# A nanobody against the small-conductance mechanosensitive channel

Our target was the small-conductance mechanosensitive channel from Gammaproteobacteria.

Target sequence: MEQIQFVPLLMGEVEGLVELITVRDSHIRRTDGQRIVVPNALLFENPVIVRTDRDVRRTSIIVGIAYDEDVDTAREVIGDAVRHVDSVCDDVRDIQVFAKAFGESSVDFEVTWWTGSRPVDIRSSRDQVVAAIKRALDEHGIEIPFPYRTLVFKSGSPLPLASAQPEEGE

Starting nanobody, numbered sequentially: QVQLVESGGGLVRTGGSLRLSCAASGSISSINSMKWYRQAPGLQREWIATIKSNGEVFYASSVEGRFTGSRENEETVYLYLNNLEPEDTAVYYCEVYDQDKVKSYWGQGTQVTVSS

A model of the two together, with the target as the first chain:
Amino acid sequence: MEQIQFVPLLMGEVEGLVELITVRDSHIRRTDGQRIVVPNALLFENPVIVRTDRDVRRTSIIVGIAYDEDVDTAREVIGDAVRHVDSVCDDVRDIQVFAKAFGESSVDFEVTWWTGSRPVDIRSSRDQVVAAIKRALDEHGIEIPFPYRTLVFKSGSPLPLASAQPEEGE
Amino acid sequence: QVQLVESGGGLVRTGGSLRLSCAASGSISSINSMKWYRQAPGLQREWIATIKSNGEVFYASSVEGRFTGSRENEETVYLYLNNLEPEDTAVYYCEVYDQDKVKSYWGQGTQVTVSS
């Protein structure tokens, strides 16, 4: 059975298991149990992502760390955590942890790994990887940032009234 | 503390077999997976096999069909090396990862030498 996904021009995303292919149409079973009958012309005319239950498939997430953290240390901590998640494949390719960009409050890493090819395998592995990364960053004291804001307080008062410079946010 | 001791290495002829073992010690109730690696002189460490927490064993393609991993119990795993070739000459290491402490533990390694 083939798990497919495609986005036809005049419809929302279609995703499910191909249960039957006739001359004119294909019958797709969605995860909610509904059956969608799609004209084969739509499948032919649109890009189709074939999601099989074969061996492995690549996936990725973005992880942000505070600007004042050491990028090289964080890369190593994240990589070690991901490498030891049970659903992460060892053989196909090394995992990849690359500093990708400066975000609004964070240095962002793209974290890439391989896992089982079914959609549930990918979702389950992502859950495991996110949890492992969170734990690793916490244990090593690496901050996942909140929005940055500077407050300035003027001394000499029981309640500080700061001569604040508003954070410009951008 | 977790301590790992590999053993079972040695000198064998091409086509021979060895059984490597890795024994973990200390209070190790949370070891659910262990990995085998090897490193030949002048080369990078190579992953060989993973014994997953659910009992599954995965192998590098270079050794699949020749090497077999198994778990004796929570603290001891084996790696059976069959049909050995000179290319298999390396120091073999086991690794365990403590998920609670987010820390890897490595053994000292055991030397495997395959003569032609």
């Amino acid at each position: 059975m083939e798990q497919i996904q495609f986005v036809p021009l005049l419809m929302g995303e279609v995703e499910g298991l191909v249960e039957l292919i006739t001359v004119r149409d294909s019958h797709i079973r969605r995860t909610d149990g509904q059956r969608i009958v799609v004209p084969n012309a739509l499948l032919f005319e649109n890009p189709v992502i074939v999601r099989t239950d074969r061996d492995v498939r690549r996936t990725s997430i973005i992880v942000g760390i505070a600007y004042d953290e050491d990028v090289d240390t964080a890369r190593e901590v994240i990589g070690d955590a991901v490498r030891h998640v049970d659903s992460v494949c060892d053989d196909v390719r090394d995992i990849q942890v690359f500093a990708k960009a400066f975000g609004e409050s964070s240095v962002d890493f793209e974290v890439t790994w391989w896992t089982g090819s079914r959609p549930v395998d990918i979702r389950s592995s992502r859950d495991q990887v996110v949890a492992a990364i969170k734990r690793a960053l916490d244990e090593h004291g690496i901050e996942i940032p909140f929005p940055y804001r500077t407050l300035v307080f003027k001394s000499g008062s029981p309640l500080p009234l700061a001569s604040a410079q508003p954070e410009e946010g951008e | 503390q977790v301590q790992l001791v590999e053993s079972g290495g040695g000198l064998v002829r091409t086509g021979g077999s060895l059984r490597l073992s890795c024994a973990a010690s200390g209070s190790i109730s949370s070891i659910n997976s262990m990995k085998w690696y090897r490193q030949a002189p002048g080369l990078q460490r190579e992953w060989i096999a993973t014994i997953k927490s659910n009992g599954e064993v995965f192998y590098a393609s270079s050794v699949e069909g020749r090497f077999t991993g198994s778990r004796e119990n929570e603290e001891t795993v084996y790696l059976y090396l069959n049909n050995l070739e000179p290319e298999d000459t390396a120091v073999y290491y086991c690794e365990v990862y403590d998920q609670d402490k987010v820390k890897s533990y490595w053994g000292q390694g055991t030397q495997v030498t395959v003569s032609s």

Every structure and effect here was computed by comparing modelled interfaces, and none was measured.

## CDR3 and the target's helices

We began with D100F+V102S in the nanobody's CDR3. Asp100 had grazed the target's Glu139, while Val102 had rested against Arg135, Ala136 and Glu139. Predicted affinity increased sharply, making this the best design so far. Phe100 only brushed Arg135 and Glu139, Ser102 stayed against Ala136 and Glu139, and the binder's Tyr97 now reached the target's Asp80. Removing a negative charge near Glu139 may have helped, though either substitution could have been responsible.

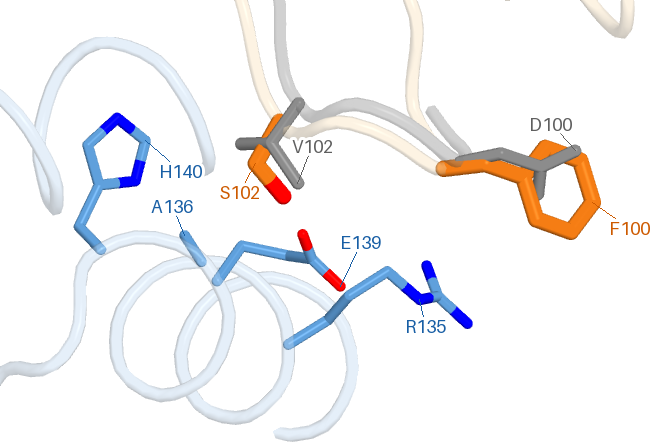
D100F and V102S near the target's Arg135, Ala136, Glu139 and His140, with old side chains gray, new ones orange and target residues blue. Here and below, any dashes link polar atoms that lie close in one sampled model; only those that persist from model to model count as bonds in the text.

On that background came K52R+Y97M+F100Y. Lys52, in CDR2, had hydrogen-bonded to the target's backbone at Asp86 and Val88. Tyr97 had lain against Asp80, Ala81 and His84, and Phe100 had skimmed Arg135 and Glu139. The variant was predicted to be strongly deleterious. The model could not place it reliably, perhaps because arginine's broader tip and methionine's flexible chain fitted these sites poorly.

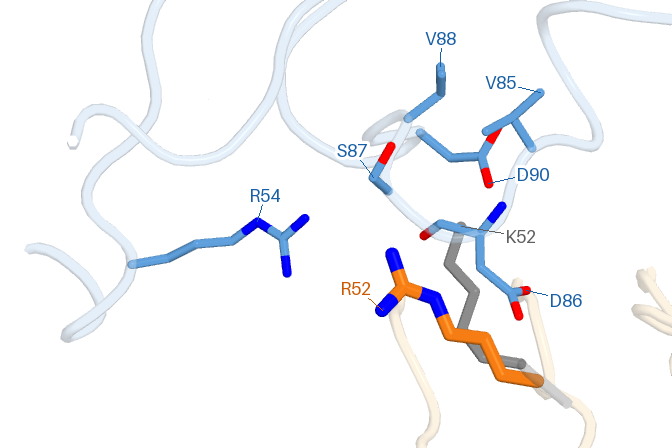
K52R overlaid on the earlier pose, near the target's Asp86 and Val88.

Next, S53K+F100W replaced a CDR2 serine that hydrogen-bonded to the target's Asp86, along with the lightly engaged Phe100. Predicted affinity fell steeply. Trp100 did settle against Arg135, but Lys53 found no lasting partner. Despite its complementary charge, lysine was probably a poor stand-in for a short hydroxyl side chain.

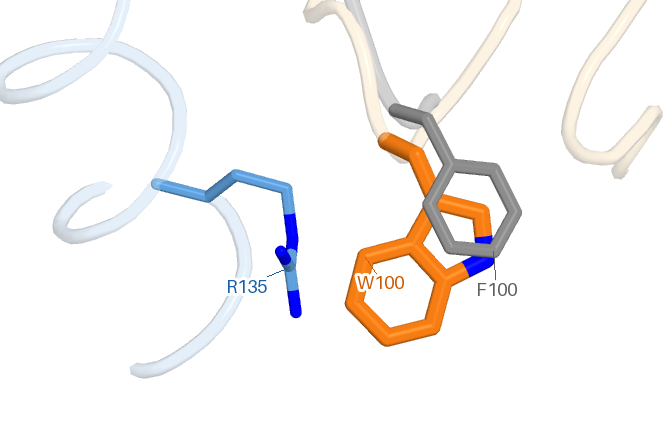
F100W beside the target's Arg135.

S33L+Y97W+F100L altered Ser33 in CDR1, which grazed the target's His84 and Asp86, together with Tyr97 on the Asp80–His84 helix and Phe100 near Arg135. This, too, was predicted to be very deleterious. No dependable pose emerged, although enlarging two side chains around His84 could plausibly have crowded it.

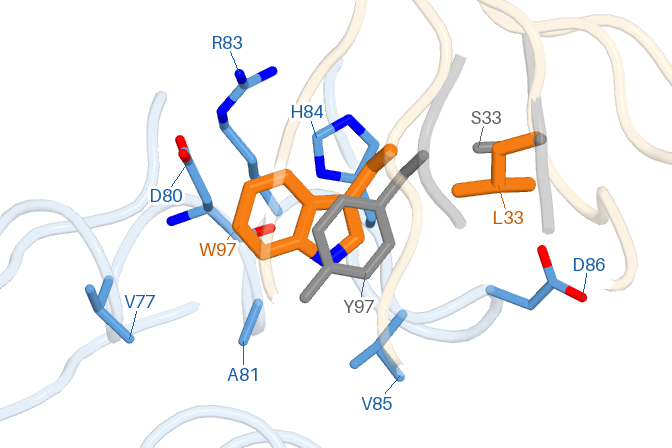
Y97W and S33L overlaid on the earlier pose, around the target's Asp80, His84 and Asp86.

In F58L+S102K, the outgoing Phe58 of CDR2 had contacted the target's Arg54 and Asp91, and Ser102 had contacted Ala136 and Glu139. There was a large decrease in predicted affinity, and the nanobody adopted a different pose. Leu58 had no stable contact. Lys102 now formed a salt bridge with Asp90, leaned on Asp86 and hydrogen-bonded to the backbone of Arg83 and Val88. That acidic loop may have drawn the new charge away from the original site.

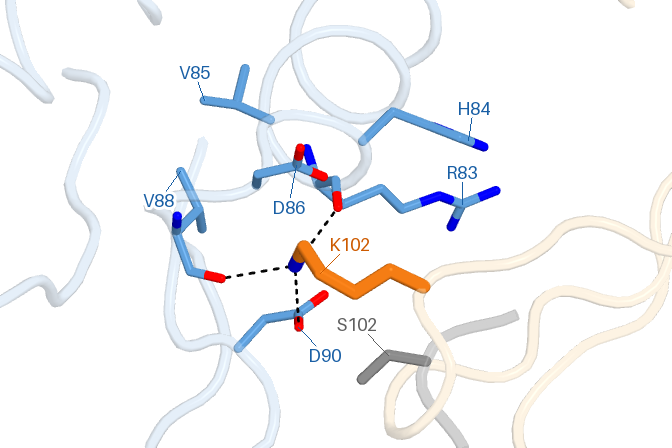
S102K near the target's Arg83, Asp86, Val88 and Asp90, with the old binder overlaid on the new pose.

## CDR1, CDR2 and the stretch from Arg83 to Asp91

Still building on the first variant, we came to S33I+K35R+S102V. Ser33 had lightly touched the target's His84 and Asp86, and Ser102 had sat on Ala136 and Glu139. Lys35, in CDR1, had bonded to the Arg83 backbone, pressed against His84 and formed a salt bridge with Asp90. The predicted effect was severely deleterious, and the pose was uncertain. Arginine preserved the charge, but perhaps not the geometry needed to span those partners.

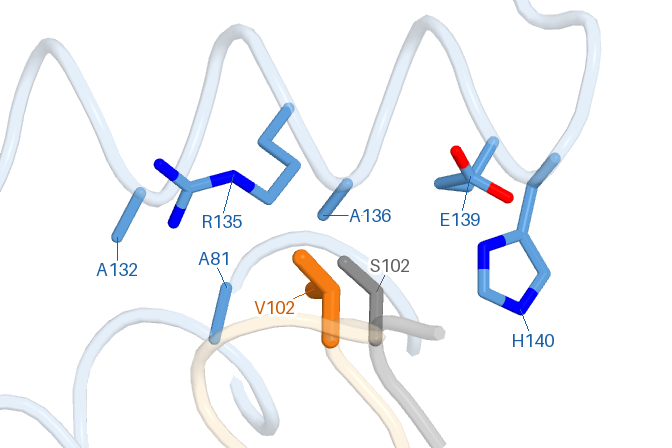
S102V overlaid on the earlier pose, near the target's Ala136, Glu139 and His140.

N32D+Y97M changed Asn32, a CDR1 residue hydrogen-bonded to the target's His84 backbone, and Tyr97, which covered Asp80, Ala81 and His84. Predicted affinity dropped greatly, with no trustworthy pose to inspect. Adding an acid near Asp86 might have been costly, as might losing the aromatic ring.

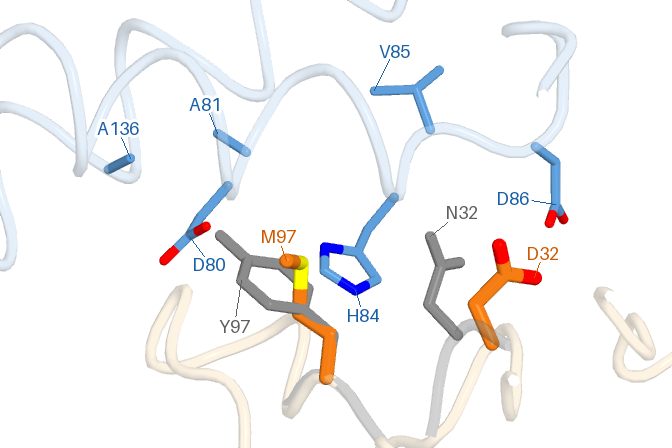
Y97M and N32D overlaid on the earlier pose, near the target's Asp80, Ala81, His84 and Asp86.

K52N+S53Q+Y59K lay entirely in CDR2. Lys52 and Ser53 had both hydrogen-bonded to the target's Asp86, Lys52 also to Val88, and Tyr59 had just reached Asp91. The combination was predicted to be deleterious. Neither amide held a steady contact, and Lys59 merely brushed Asp91. Polarity alone was apparently not enough to hold the Asp86 loop.

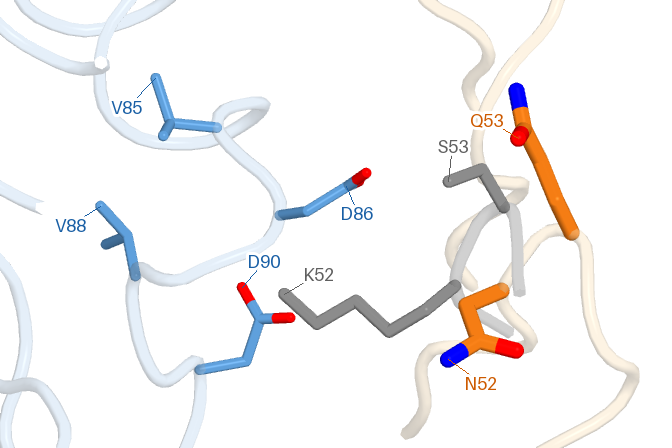
K52N and S53Q near the target's Asp86 and Val88.

K35R+K52H+F100H exchanged the lysine paired with the target's Asp90, the lysine on the Asp86 loop, and the phenylalanine near Arg135. Here predicted affinity decreased drastically. The model found no convincing placement, possibly because both lysines' hydrogen bonds to the target backbone were disturbed at once.

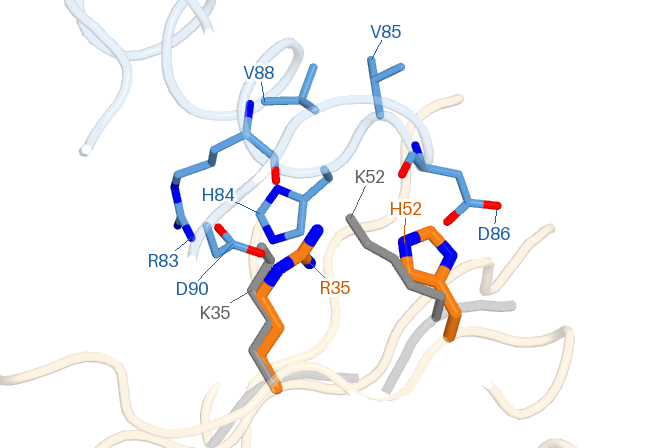
K35R and K52H overlaid on the earlier pose, near the target's Arg83, Asp86, Val88 and Asp90.

## Around Asp80 and Asp91

Then came F58S+Q99L+S104A. Phe58 had rested on the target's Arg54 and Asp91. In CDR3, Gln99 had grazed Arg135, and Ser104 had grazed Asp80, Arg83 and His84. The variant was predicted to be beneficial and became the best design so far.

Ser58 made no lasting contact, suggesting that the ring was dispensable. Leu99 still only brushed Arg135, while Ala104 nestled against Asp80. Elsewhere, the binder's Ser33 gained a hydrogen bond to His84, Lys35 packed against Arg83, and the Ser102 backbone bonded to His140, though Lys52 lost its bond to Val88. A small reseating of the interface may explain the gain.

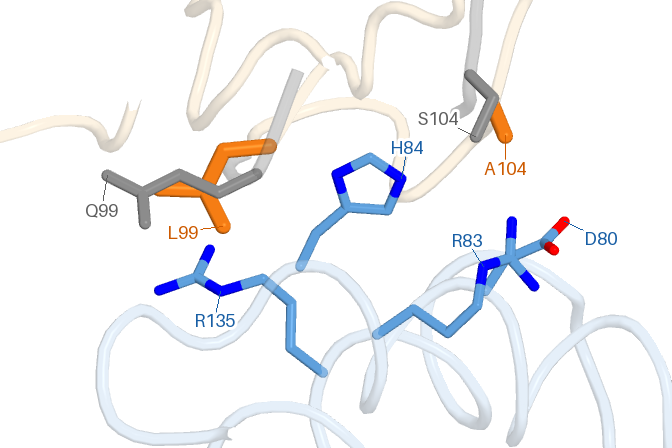
S104A and Q99L near the target's Asp80, Arg83, His84 and Arg135.

From this design, K52S+V57A+A104S altered Lys52 on the target's Asp86, Val57 with no regular partner, and Ala104 against Asp80. The prediction was a major loss of affinity, and the pose could not be trusted. Serine at 104 had been compatible with the pose earlier, so suspicion fell more on shortening Lys52.

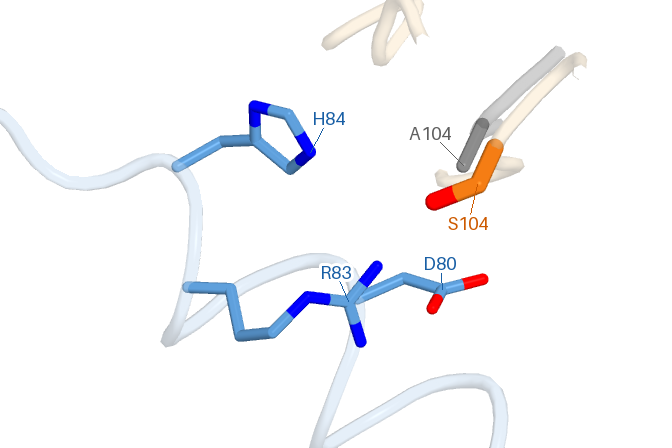
A104S overlaid on the earlier pose, near the target's Asp80, Arg83 and His84.

T50I+Y97F+A104R involved Thr50 in CDR2, hydrogen-bonded to the target's Asp90, plus Tyr97 and Ala104, both against Asp80. It was predicted to be highly deleterious. Without a reliable pose the cause stayed open: two hydroxyls had gone, and a long cation had been placed near the target's Arg83.

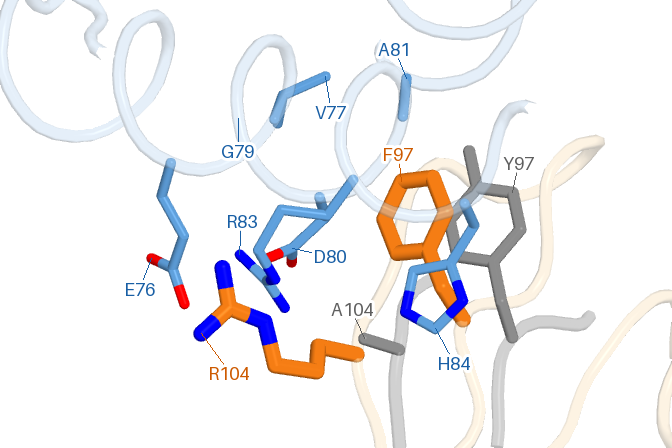
Y97F and A104R overlaid on the earlier pose, near the target's Asp80, Arg83 and His84.

## His84, Asp86 and His140

In S33T+S53T+K103R, Ser33 had been hydrogen-bonded to the target's His84, Ser53 had bonded to Asp86 through both backbone and side chain, and Lys103 in CDR3 had lacked a steady partner. Predicted affinity increased, and this became the best design so far.

Thr33 packed against His84 in place of the hydrogen bond, Thr53 kept its bonds while adding packing on Asp86, and Arg103 reached His140. Meanwhile, the binder's Asn32 lost its bond to His84, and Ala104 left Asp80. Lys35 stopped packing on Arg83, though their like charges lay close. The added methyl groups and the guanidinium probably improved the fit, but their shares could not be separated.

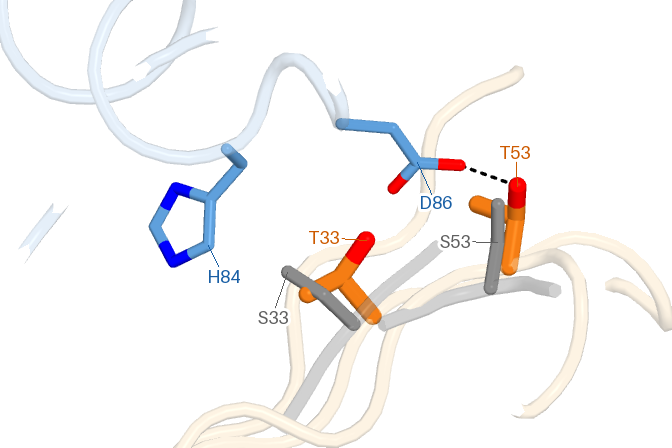
S53T and S33T beside the target's Asp86 and His84.

On that background, K52I+Y97S+L99S replaced Lys52 on the target's Asp86, Tyr97 across Asp80, Ala81 and His84, and Leu99 at the edge of Arg135. Predicted affinity decreased heavily, and the placement became uncertain. Isoleucine has no side-chain hydrogen-bond donor, and serine presumably covered too little of the helix.

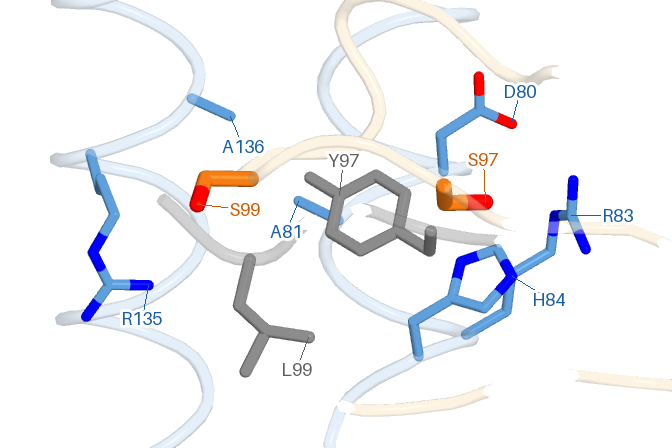
Y97S and L99S overlaid on the earlier pose, near the target's Asp80, His84 and Arg135.

K52N+S102V changed Lys52, bonded to the target's Asp86 backbone, and Ser102, which touched Ala136 and Glu139 and bonded to His140 through its own backbone. The pair was predicted to be strongly deleterious, with no credible pose. Asparagine may again have been too short to reach the loop, and valine undid part of the first gain's substitutions.

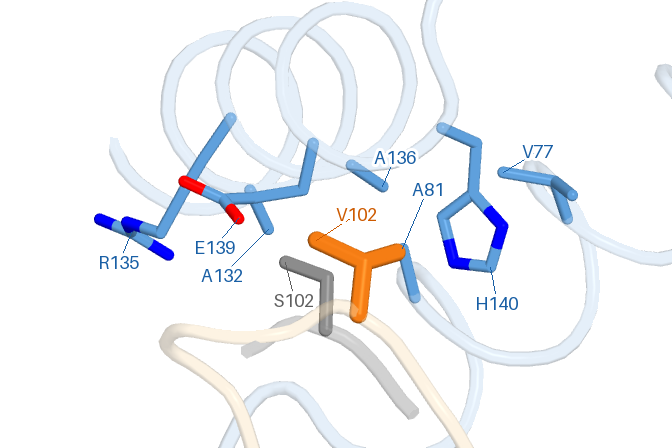
S102V overlaid on the earlier pose, near the target's Ala136, Glu139 and His140.

## What this target wants

The best design overall carried S33T+S53T+F58S+Q99L+D100F+V102S+K103R+S104A. Its interface was modelled confidently, with predicted affinity far above the start.

Final sequence: QVQLVESGGGLVRTGGSLRLSCAASGSISSINTMKWYRQAPGLQREWIATIKTNGEVSYASSVEGRFTGSRENEETVYLYLNNLEPEDTAVYYCEVYDLFKSRAYWGQGTQVTVSS

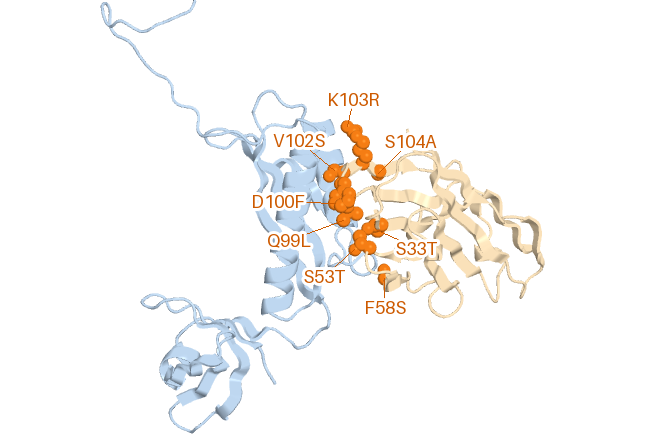
The final complex, with the target pale blue, the binder pale orange and side chains that differ from the start as orange spheres.

Because substitutions always came in groups, the lessons for single positions are inferences. Against the target's acidic loop, the predictions favored lysine at binder positions 35 and 52 and small hydroxyl side chains at 50 and 53, engaging Asp90 and Asp86. The framework's Trp47 lay against Asp90 and Asp91.

On the target's Asp80–His84 helix, they favored Tyr97 for broad packing and a compact threonine at 33. The binder's Glu95 paired with Arg83 and bonded to His84, while Tyr37 bonded to Arg83; neither was varied. Toward the target's Ala136, Glu139 and His140, the preferred combination was serine at 102 and arginine at 103, with phenylalanine nearby at 100.

The predictions argued against replacing Lys35, Lys52 or Tyr97, even conservatively, against large hydrophobic residues at 33, and against long side chains at 53, 102 or 104. Above all, they favored keeping the hydrogen bonds to the target's acidic loop and refining the fit around them.